# Edits to a minibinder against a transporting ATPase

The target is a transporting ATPase from Gammaproteobacteria.

Target sequence: MSCITTIHSAAVLVELFNQCFLDSEYNTCLEGQGEEPIYLPRGGGRDVNTIVFTQDYFSSALHEVSHWCIAGPQRLAQVDYGYWYAPDGRSAAQQALFEKVEVKPQALEWIFHKACACRFRVSADNLMAGMGASSAFKRAILAQVHAYCATGLQARAKHFAAALARYFGGENYLDADAYSPQELDSFA

Starting binder sequence: GMSDEERVEMLKRMIESWLEDMRREGKEDSEDYKMVDEEYAEIKRMQANGASVKYILDMLMLLAREL

Co-folded model of the target and the binder:
Amino acid sequence: MSCITTIHSAAVLVELFNQCFLDSEYNTCLEGQGEEPIYLPRGGGRDVNTIVFTQDYFSSALHEVSHWCIAGPQRLAQVDYGYWYAPDGRSAAQQALFEKVEVKPQALEWIFHKACACRFRVSADNLMAGMGASSAFKRAILAQVHAYCATGLQARAKHFAAALARYFGGENYLDADAYSPQELDSFA
Amino acid sequence: GMSDEERVEMLKRMIESWLEDMRREGKEDSEDYKMVDEEYAEIKRMQANGASVKYILDMLMLLAREL
Repeated sequence: MSCITTIHSAAVLVELFNQCFLDSEYNTCLEGQGEEPIYLPRGGGRDVNTIVFTQDYFSSALHEVSHWCIAGPQRLAQVDYGYWYAPDGRSAAQQALFEKVEVKPQALEWIFHKACACRFRVSADNLMAGMGASSAFKRAILAQVHAYCATGLQARAKHFAAALARYFGGENYLDADAYSPQELDSFA
Repeated sequence: GMSDEERVEMLKRMIESWLEDMRREGKEDSEDYKMVDEEYAEIKRMQANGASVKYILDMLMLLAREL
């Protein structure tokens, strides 16, 4: 038994990610301290693909990695700006689309948080409109988590979740019974 | 860099290429194809109805996250 407390820091996530993917067929690194989230494919003087997350936050790093794990080859060949570019809030149409495209990545992010043995929060807040995540969105995320538990994760996600679980000890990340709708409720 | 108009056209080409690839693979009945096709058609309607370049860019950036 270790007497050392495991630290949940973005620097640890950067190191674990880079151990998995930098010197590999993926040739991708994770980098913090960005002003905005962005994915930069290699080329034009860049030797490695780079995922940039904002402000050295643990959950921001997992969020960007979850999107990267799901992204298809056309998306990975392009510079990919994050959806963070709606600082004044989203219209109802924008929010509806956001909730549709975020189900898979946020389900995966929840699995990553479980592997990290830490709590997940749904990223659906529209600060200017004062709206939280809809009940339908939360239900869709839970259903997607159950689908991943039943069928397994895509290759990049499988690799990273295993690395997270080895380091943080969250071994039950593909156990559907470890996930409850109450985990998605607001704390305030 | 690219202007907002250039980004819009790049994203439209990427989405259209993805939809075409899915059709070639016989995946027109998949939920992913239907969702992207329907949302892209709606964004094009918004553009034709005079929505700003920035609003269209934001919608396309959101949709592209599904690809």

All structures and binding outcomes here are computed predictions, and none has been measured.

## Design 1: E66A/L67M

The E66A/L67M variant is predicted to bind more strongly than the starting design and becomes the current lead. Ala66, ending helix 3, still meets target Val101, without placing a charge beside that hydrophobic residue. The terminal Met67 keeps the backbone hydrogen bond to target Gly72 and adds contact with Arg75. Either edit could be responsible.

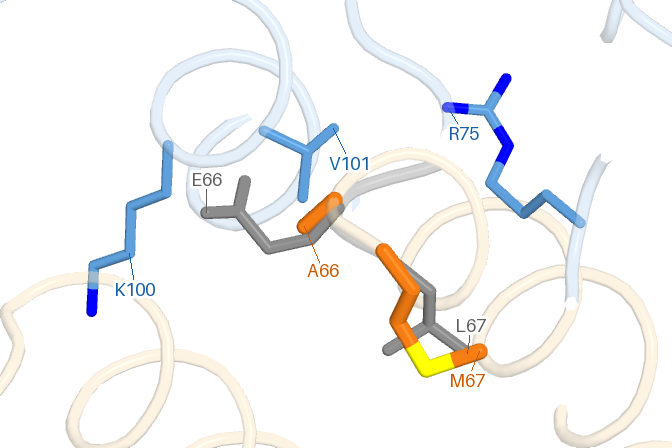
L67M and E66A near target Arg75, Lys100 and Val101, with old side chains gray, new ones orange and target residues blue. Throughout, dashed lines are the polar contacts of just the one model drawn; the text counts only contacts that most of the models share.

## Design 2: M14F/D32E/E39F/I43M

Against the current lead, M14F/D32E/E39F/I43M is computed to be far worse. Phe14 on helix 1 touches more of the target, but the helix 2 edits at 32 and 39 remove salt bridges to target Lys104 and Lys100, and Met43 finds no stable partner. The lost charge pairs probably outweigh the added packing.

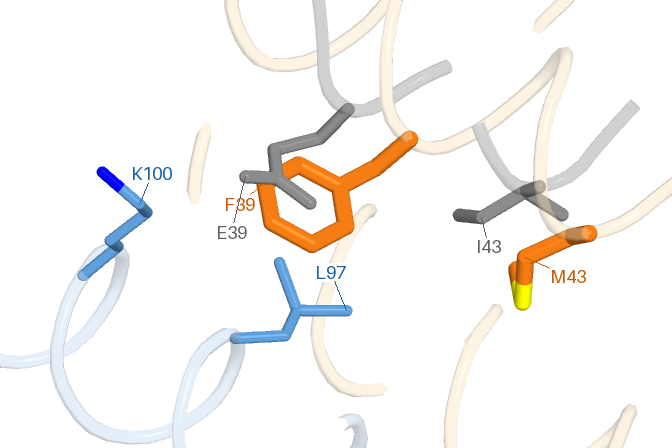
E39F and I43M beside target Leu97 and Lys100.

## Design 3: D32S/M61Y/M67F

With D32S/M61Y/M67F, predicted affinity falls. Tyr61 on helix 3 gains hydrogen bonds to target Asp80 and the Tyr81 backbone. These apparently fail to compensate for Ser32 reducing the salt bridge with target Lys104 to a hydrogen bond, and Phe67 losing the backbone bond to target Gly72.

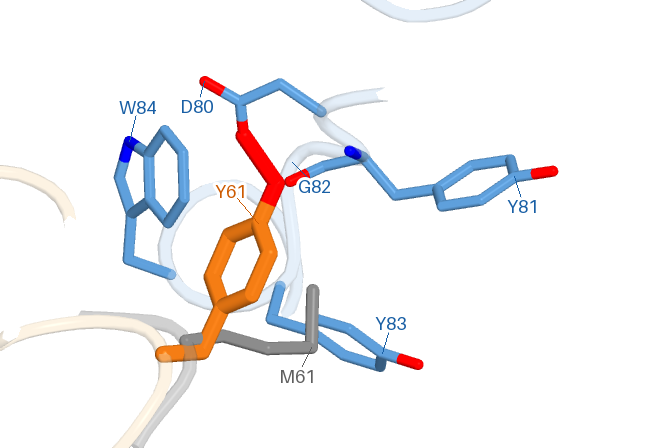
M61Y among target Asp80, Tyr81, Tyr83 and Trp84.

## Design 4: M14R/D58G/M61V/L62I

The M14R/D58G/M61V/L62I variant is a stronger predicted binder and replaces the current lead. Arg14 adds a hydrogen bond to target Gln78, which methionine only touched. On helix 3, Ile62 keeps target Leu97 and Phe98 and also reaches Gln94 and Val101, suggesting a closer fit to this largely hydrophobic surface. Val61 trades target Tyr81 for Trp84, while Gly58 makes little contact. No edit can be credited alone.

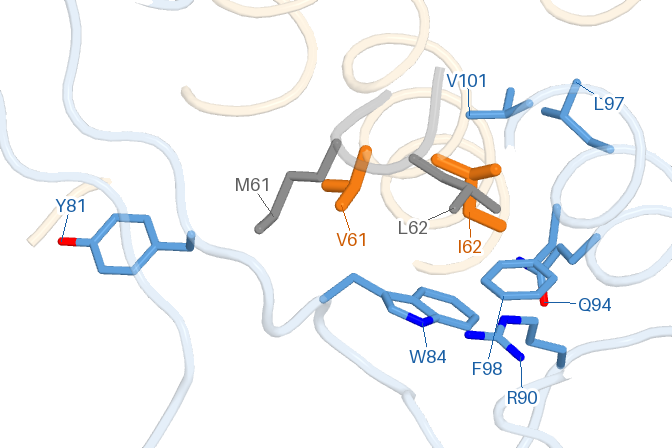
L62I and M61V with target Tyr81, Trp84, Gln94, Leu97, Phe98 and Val101.

## Design 5: K27M/Y55E/L57A

Compared with the current lead, K27M/Y55E/L57A is modelled as better, and its edits are carried forward. On helix 3, Glu55 preserves tyrosine's hydrogen bonds to target Ser91 and Gln94, and Ala57 gains contact with target Tyr85. Binder Ile62 and Arg65 now meet target Tyr83, so the helix may sit closer to this target loop. Met27, in a binder loop, makes no lasting contact.

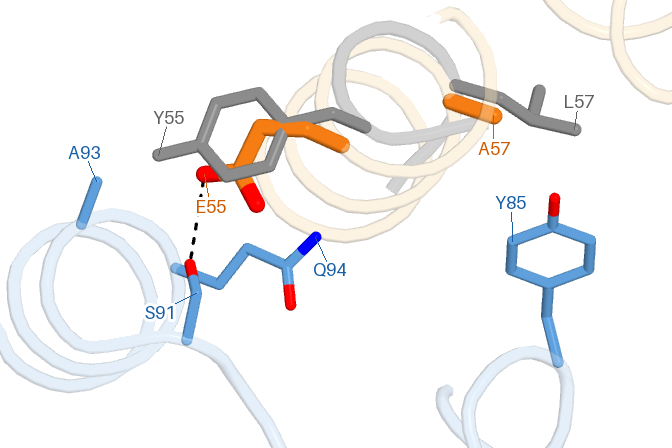
Y55E and L57A near target Tyr85, Ser91 and Gln94.

## Design 6: V61M/A64S/M67L

Predicted affinity is about level for V61M/A64S/M67L, so the current lead stays. Met61 rests against target Tyr83 instead of Tyr85, and Ser64, like alanine, only grazes target Arg75. Leu67 retains the bond to target Gly72, which uses backbone atoms.

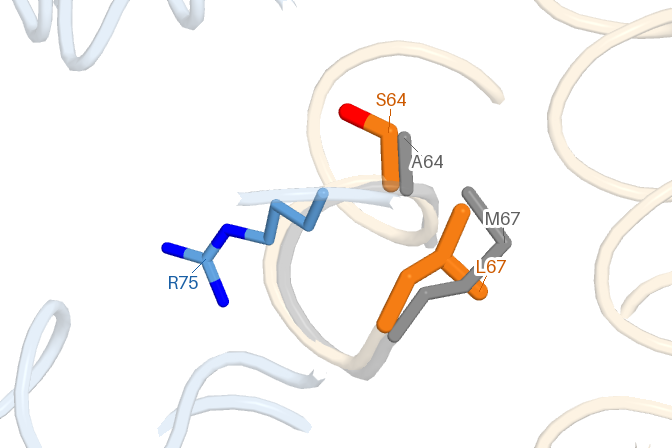
M67L and A64S beside target Arg75.

## Design 7: E39I/K54L

The E39I/K54L variant is expected to bind more weakly than the current lead. Ile39 still touches target Leu97 but cannot pair with Lys100. A new backbone hydrogen bond between Leu54 on helix 3 and target Gln94 seems insufficient to offset this and the packing lost elsewhere.

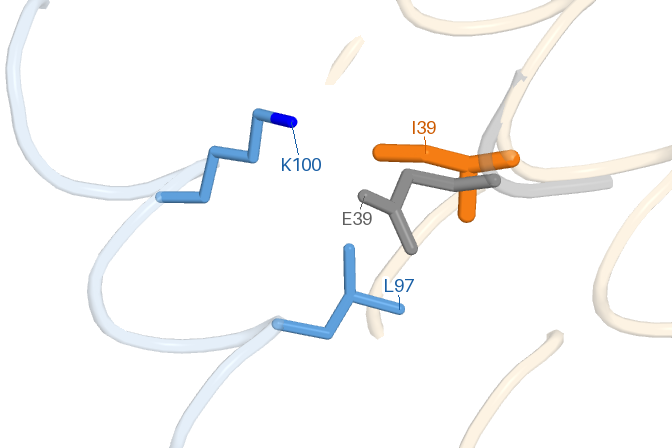
E39I facing target Leu97 and Lys100.

## Design 8: R14V/L63I/A66D/M67L

Relative to the current lead, R14V/L63I/A66D/M67L is predicted to be worse. Val14 loses the hydrogen bond to target Gln78. Asp66 leaves target Val101 to bond with His67 and takes over the Gly72 backbone bond from binder residue 67. Ile63 still meets target Leu97. The lost Gln78 and Val101 contacts are plausible causes.

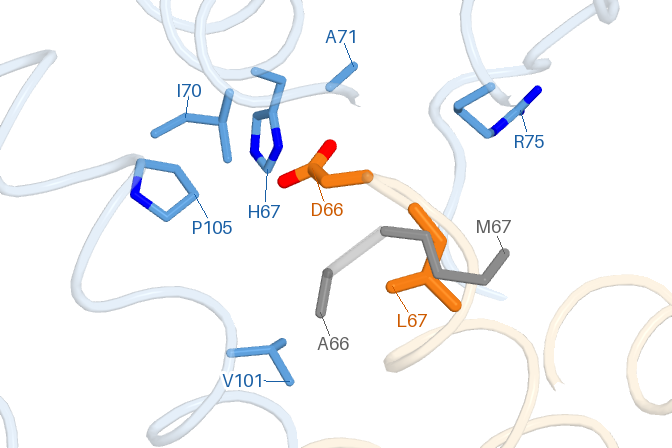
A66D and M67L near target His67, Arg75 and Val101.

## Design 9: D29P/V61M/M67L

D29P/V61M/M67L leaves computed affinity about unchanged and is not kept. Pro29 lies in a binder loop with no stable target contact, Met61 exchanges target Tyr85 for Trp84, and Leu67 holds target Gly72. Methionine at 61 again appears to swap one aromatic partner for another at little cost.

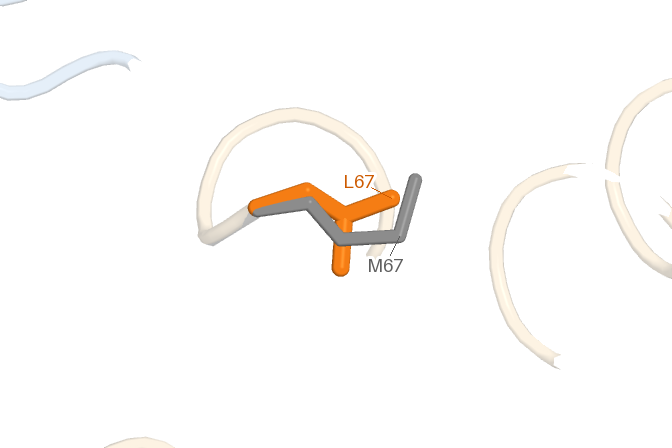
M67L, with no target residue near enough to be drawn.

## Design 10: M35F/E39I/I62V/L63K

The M35F/E39I/I62V/L63K variant is predicted to bind far more weakly than the current lead. It cannot be placed reliably on the target, so its contacts are unknown. The replaced residues covered target Leu97, Phe98 and Val101 and paired with Lys100. Reshaping that face, removing its salt bridge and introducing lysine beside target Leu97 could all contribute.

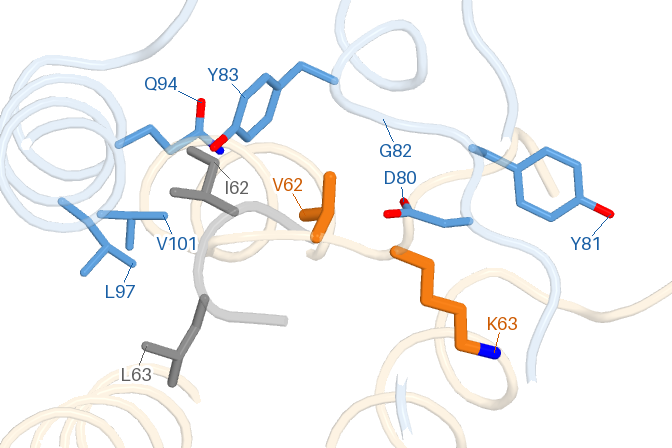
I62V and L63K, laid onto the earlier design's pose, near target Tyr83, Gln94, Leu97 and Val101.

## Design 11: R14F/V61A/L63V/A66G

Against the current lead, R14F/V61A/L63V/A66G is modelled as worse. Phe14 lies against target Gln74, Arg75 and Gln78 but lacks arginine's hydrogen bond. The other edits shrink helix 3 side chains: Val63 keeps target Leu97, while Ala61 and Gly66 scarcely reach target Tyr85 and Val101, respectively. Thinner packing may compound the lost bond.

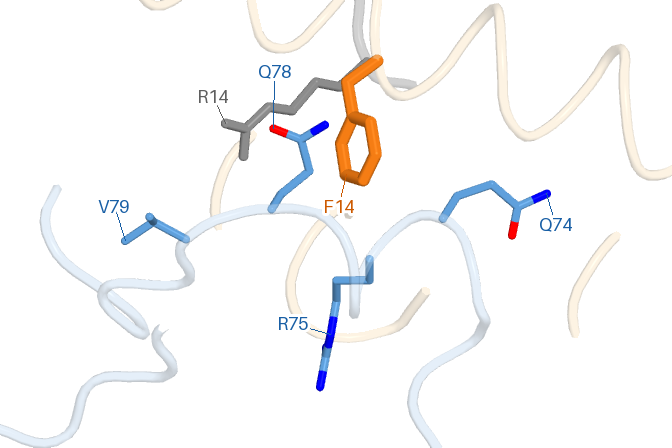
R14F with target Gln74, Arg75 and Gln78.

## Design 12: D4E/R14A/L63Q

Predicted affinity drops sharply with D4E/R14A/L63Q, and no dependable bound arrangement emerges. In the current lead, Asp4 and Arg14 on helix 1 hydrogen-bond to target Tyr85 and Gln78, and Leu63 covers target Leu97. As in design 10, a polar residue at 63 is a suspect, though its effect is not isolated.

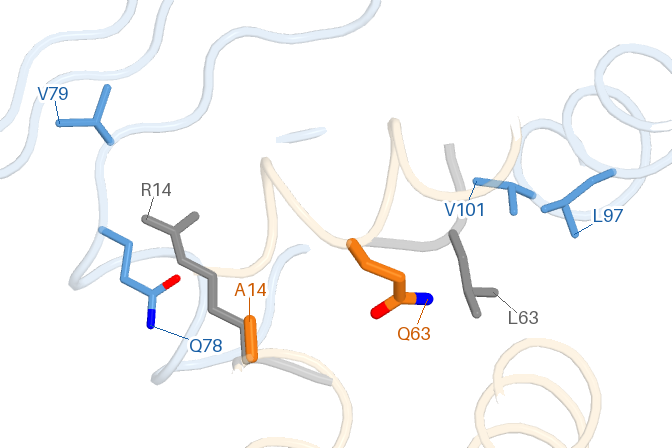
R14A and L63Q, laid onto the earlier design's pose, near target Gln78, Leu97 and Val101.

## Design 13: M46Y/G58L

The M46Y/G58L variant is a weaker predicted binder than the current lead. Both edits add contact: Tyr46 on helix 2 with target Ala93, and Leu58 with target Trp84, Tyr85, Ala86 and Gln94. However, binder Glu55 loses its hydrogen bond to target Ser91 and its packing against Gln94, suggesting that the extra bulk displaces useful interactions.

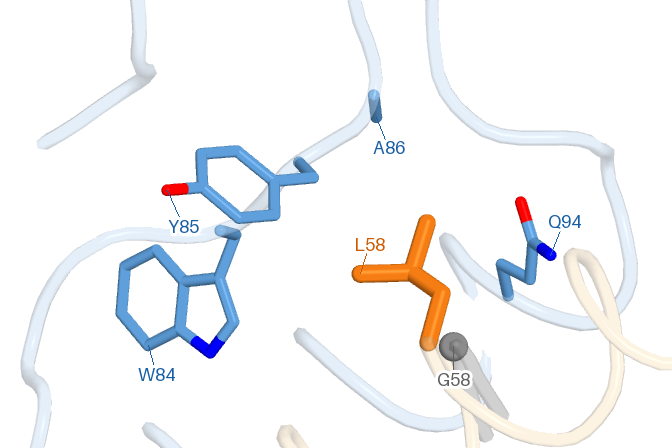
G58L among target Trp84, Tyr85, Ala86 and Gln94.

## Design 14: R7Q/A57E

R7Q/A57E is computed to be roughly equivalent to the current lead, which stays. Gln7 on helix 1 and Glu57 both give up target Tyr85, and binder Ile62 and Arg65 lose target Tyr83. These losses do not explain a level outcome, unless such loop contacts contribute little.

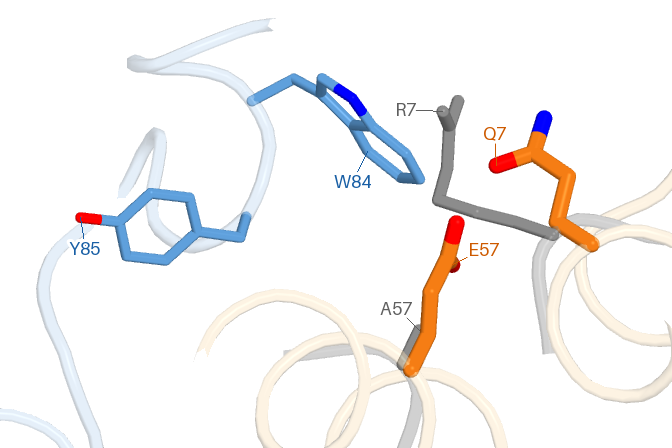
R7Q and A57E near target Trp84 and Tyr85.

## Design 15: R14M/E39Q/M46A/R65E

With R14M/E39Q/M46A/R65E, expected affinity declines. Arg65 on helix 3 forms salt bridges with target Glu64 and Asp80; glutamate loses both and puts a like charge near Asp80. Gln39 forfeits the salt bridge to target Lys100, Met14 the hydrogen bond to target Gln78, and Ala46 a marginal contact. Poorer charge complementarity is a likely contributor.

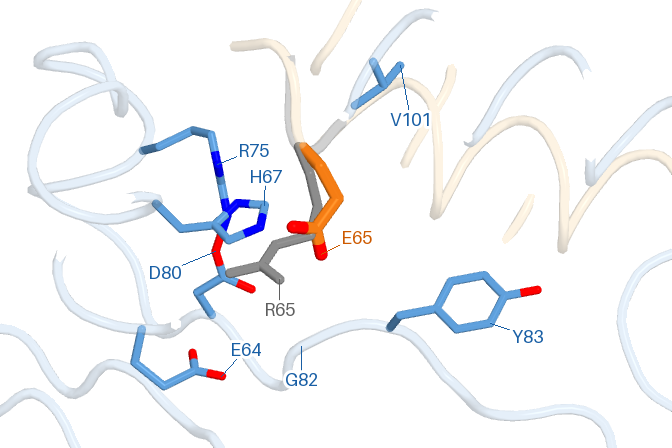
R65E among target Glu64, His67, Arg75 and Asp80.

## Design 16: R14Q/E31W/E39K/A66Y

The R14Q/E31W/E39K/A66Y variant is predicted to bind far more weakly than the current lead. Gln14 preserves the hydrogen bond to target Gln78, and Tyr66 still meets target Val101. The damage more probably lies on helix 2, where Trp31 loses a salt bridge to target Lys104 and Lys39 turns attraction to target Lys100 into repulsion.

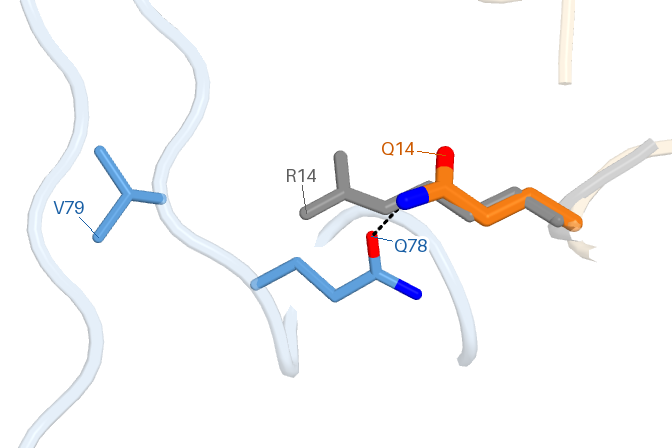
R14Q beside target Gln78 and Val79.

## The final design: M14R/K27M/Y55E/L57A/D58G/M61V/L62I/E66A/L67M

Design 5, which inherits the edits of designs 1 and 4, is the best overall. Its interface is confidently modelled, and it is predicted to bind far better than the starting design.

Final sequence: GMSDEERVEMLKRRIESWLEDMRREGMEDSEDYKMVDEEYAEIKRMQANGASVKEIAGMLVILARAM

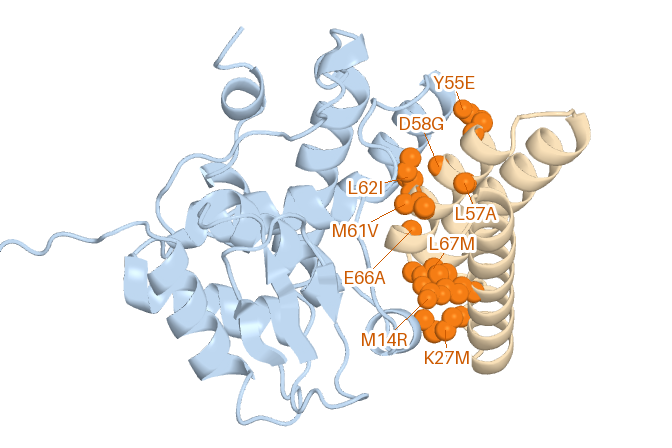
The final complex, with the target pale blue, the binder pale orange and side chains that differ from the start as orange spheres.

## What the target wants from a binder

Because every design combines edits, preferences at single positions are inferences. The predictions favor a hydrophobic face of binder Met35, Met59, Ile62, Leu63 and Ala66 against the target helix bearing Leu97, Phe98 and Val101. Every design replacing Leu63 fares worse, especially those with lysine or glutamine, as does every design replacing Ala66.

Around this face, they favor complementary charges: binder Glu31 and Asp32 at target Lys104, Glu39 at target Lys100, and Arg65 at target Glu64 and Asp80. Hydrogen bonds complete the interface, from Arg14 to target Gln78, Ser17 and Asp21 to target Gln74, Glu55 to target Ser91, and the backbone of residue 67 to target Gly72.

The predictions tolerate valine or methionine at binder position 61 and methionine or leucine at 67. They disfavor removing or reversing the paired charges, a polar residue at 63, and added bulk at 46 and 58 together, even where the new side chains touch more of the target.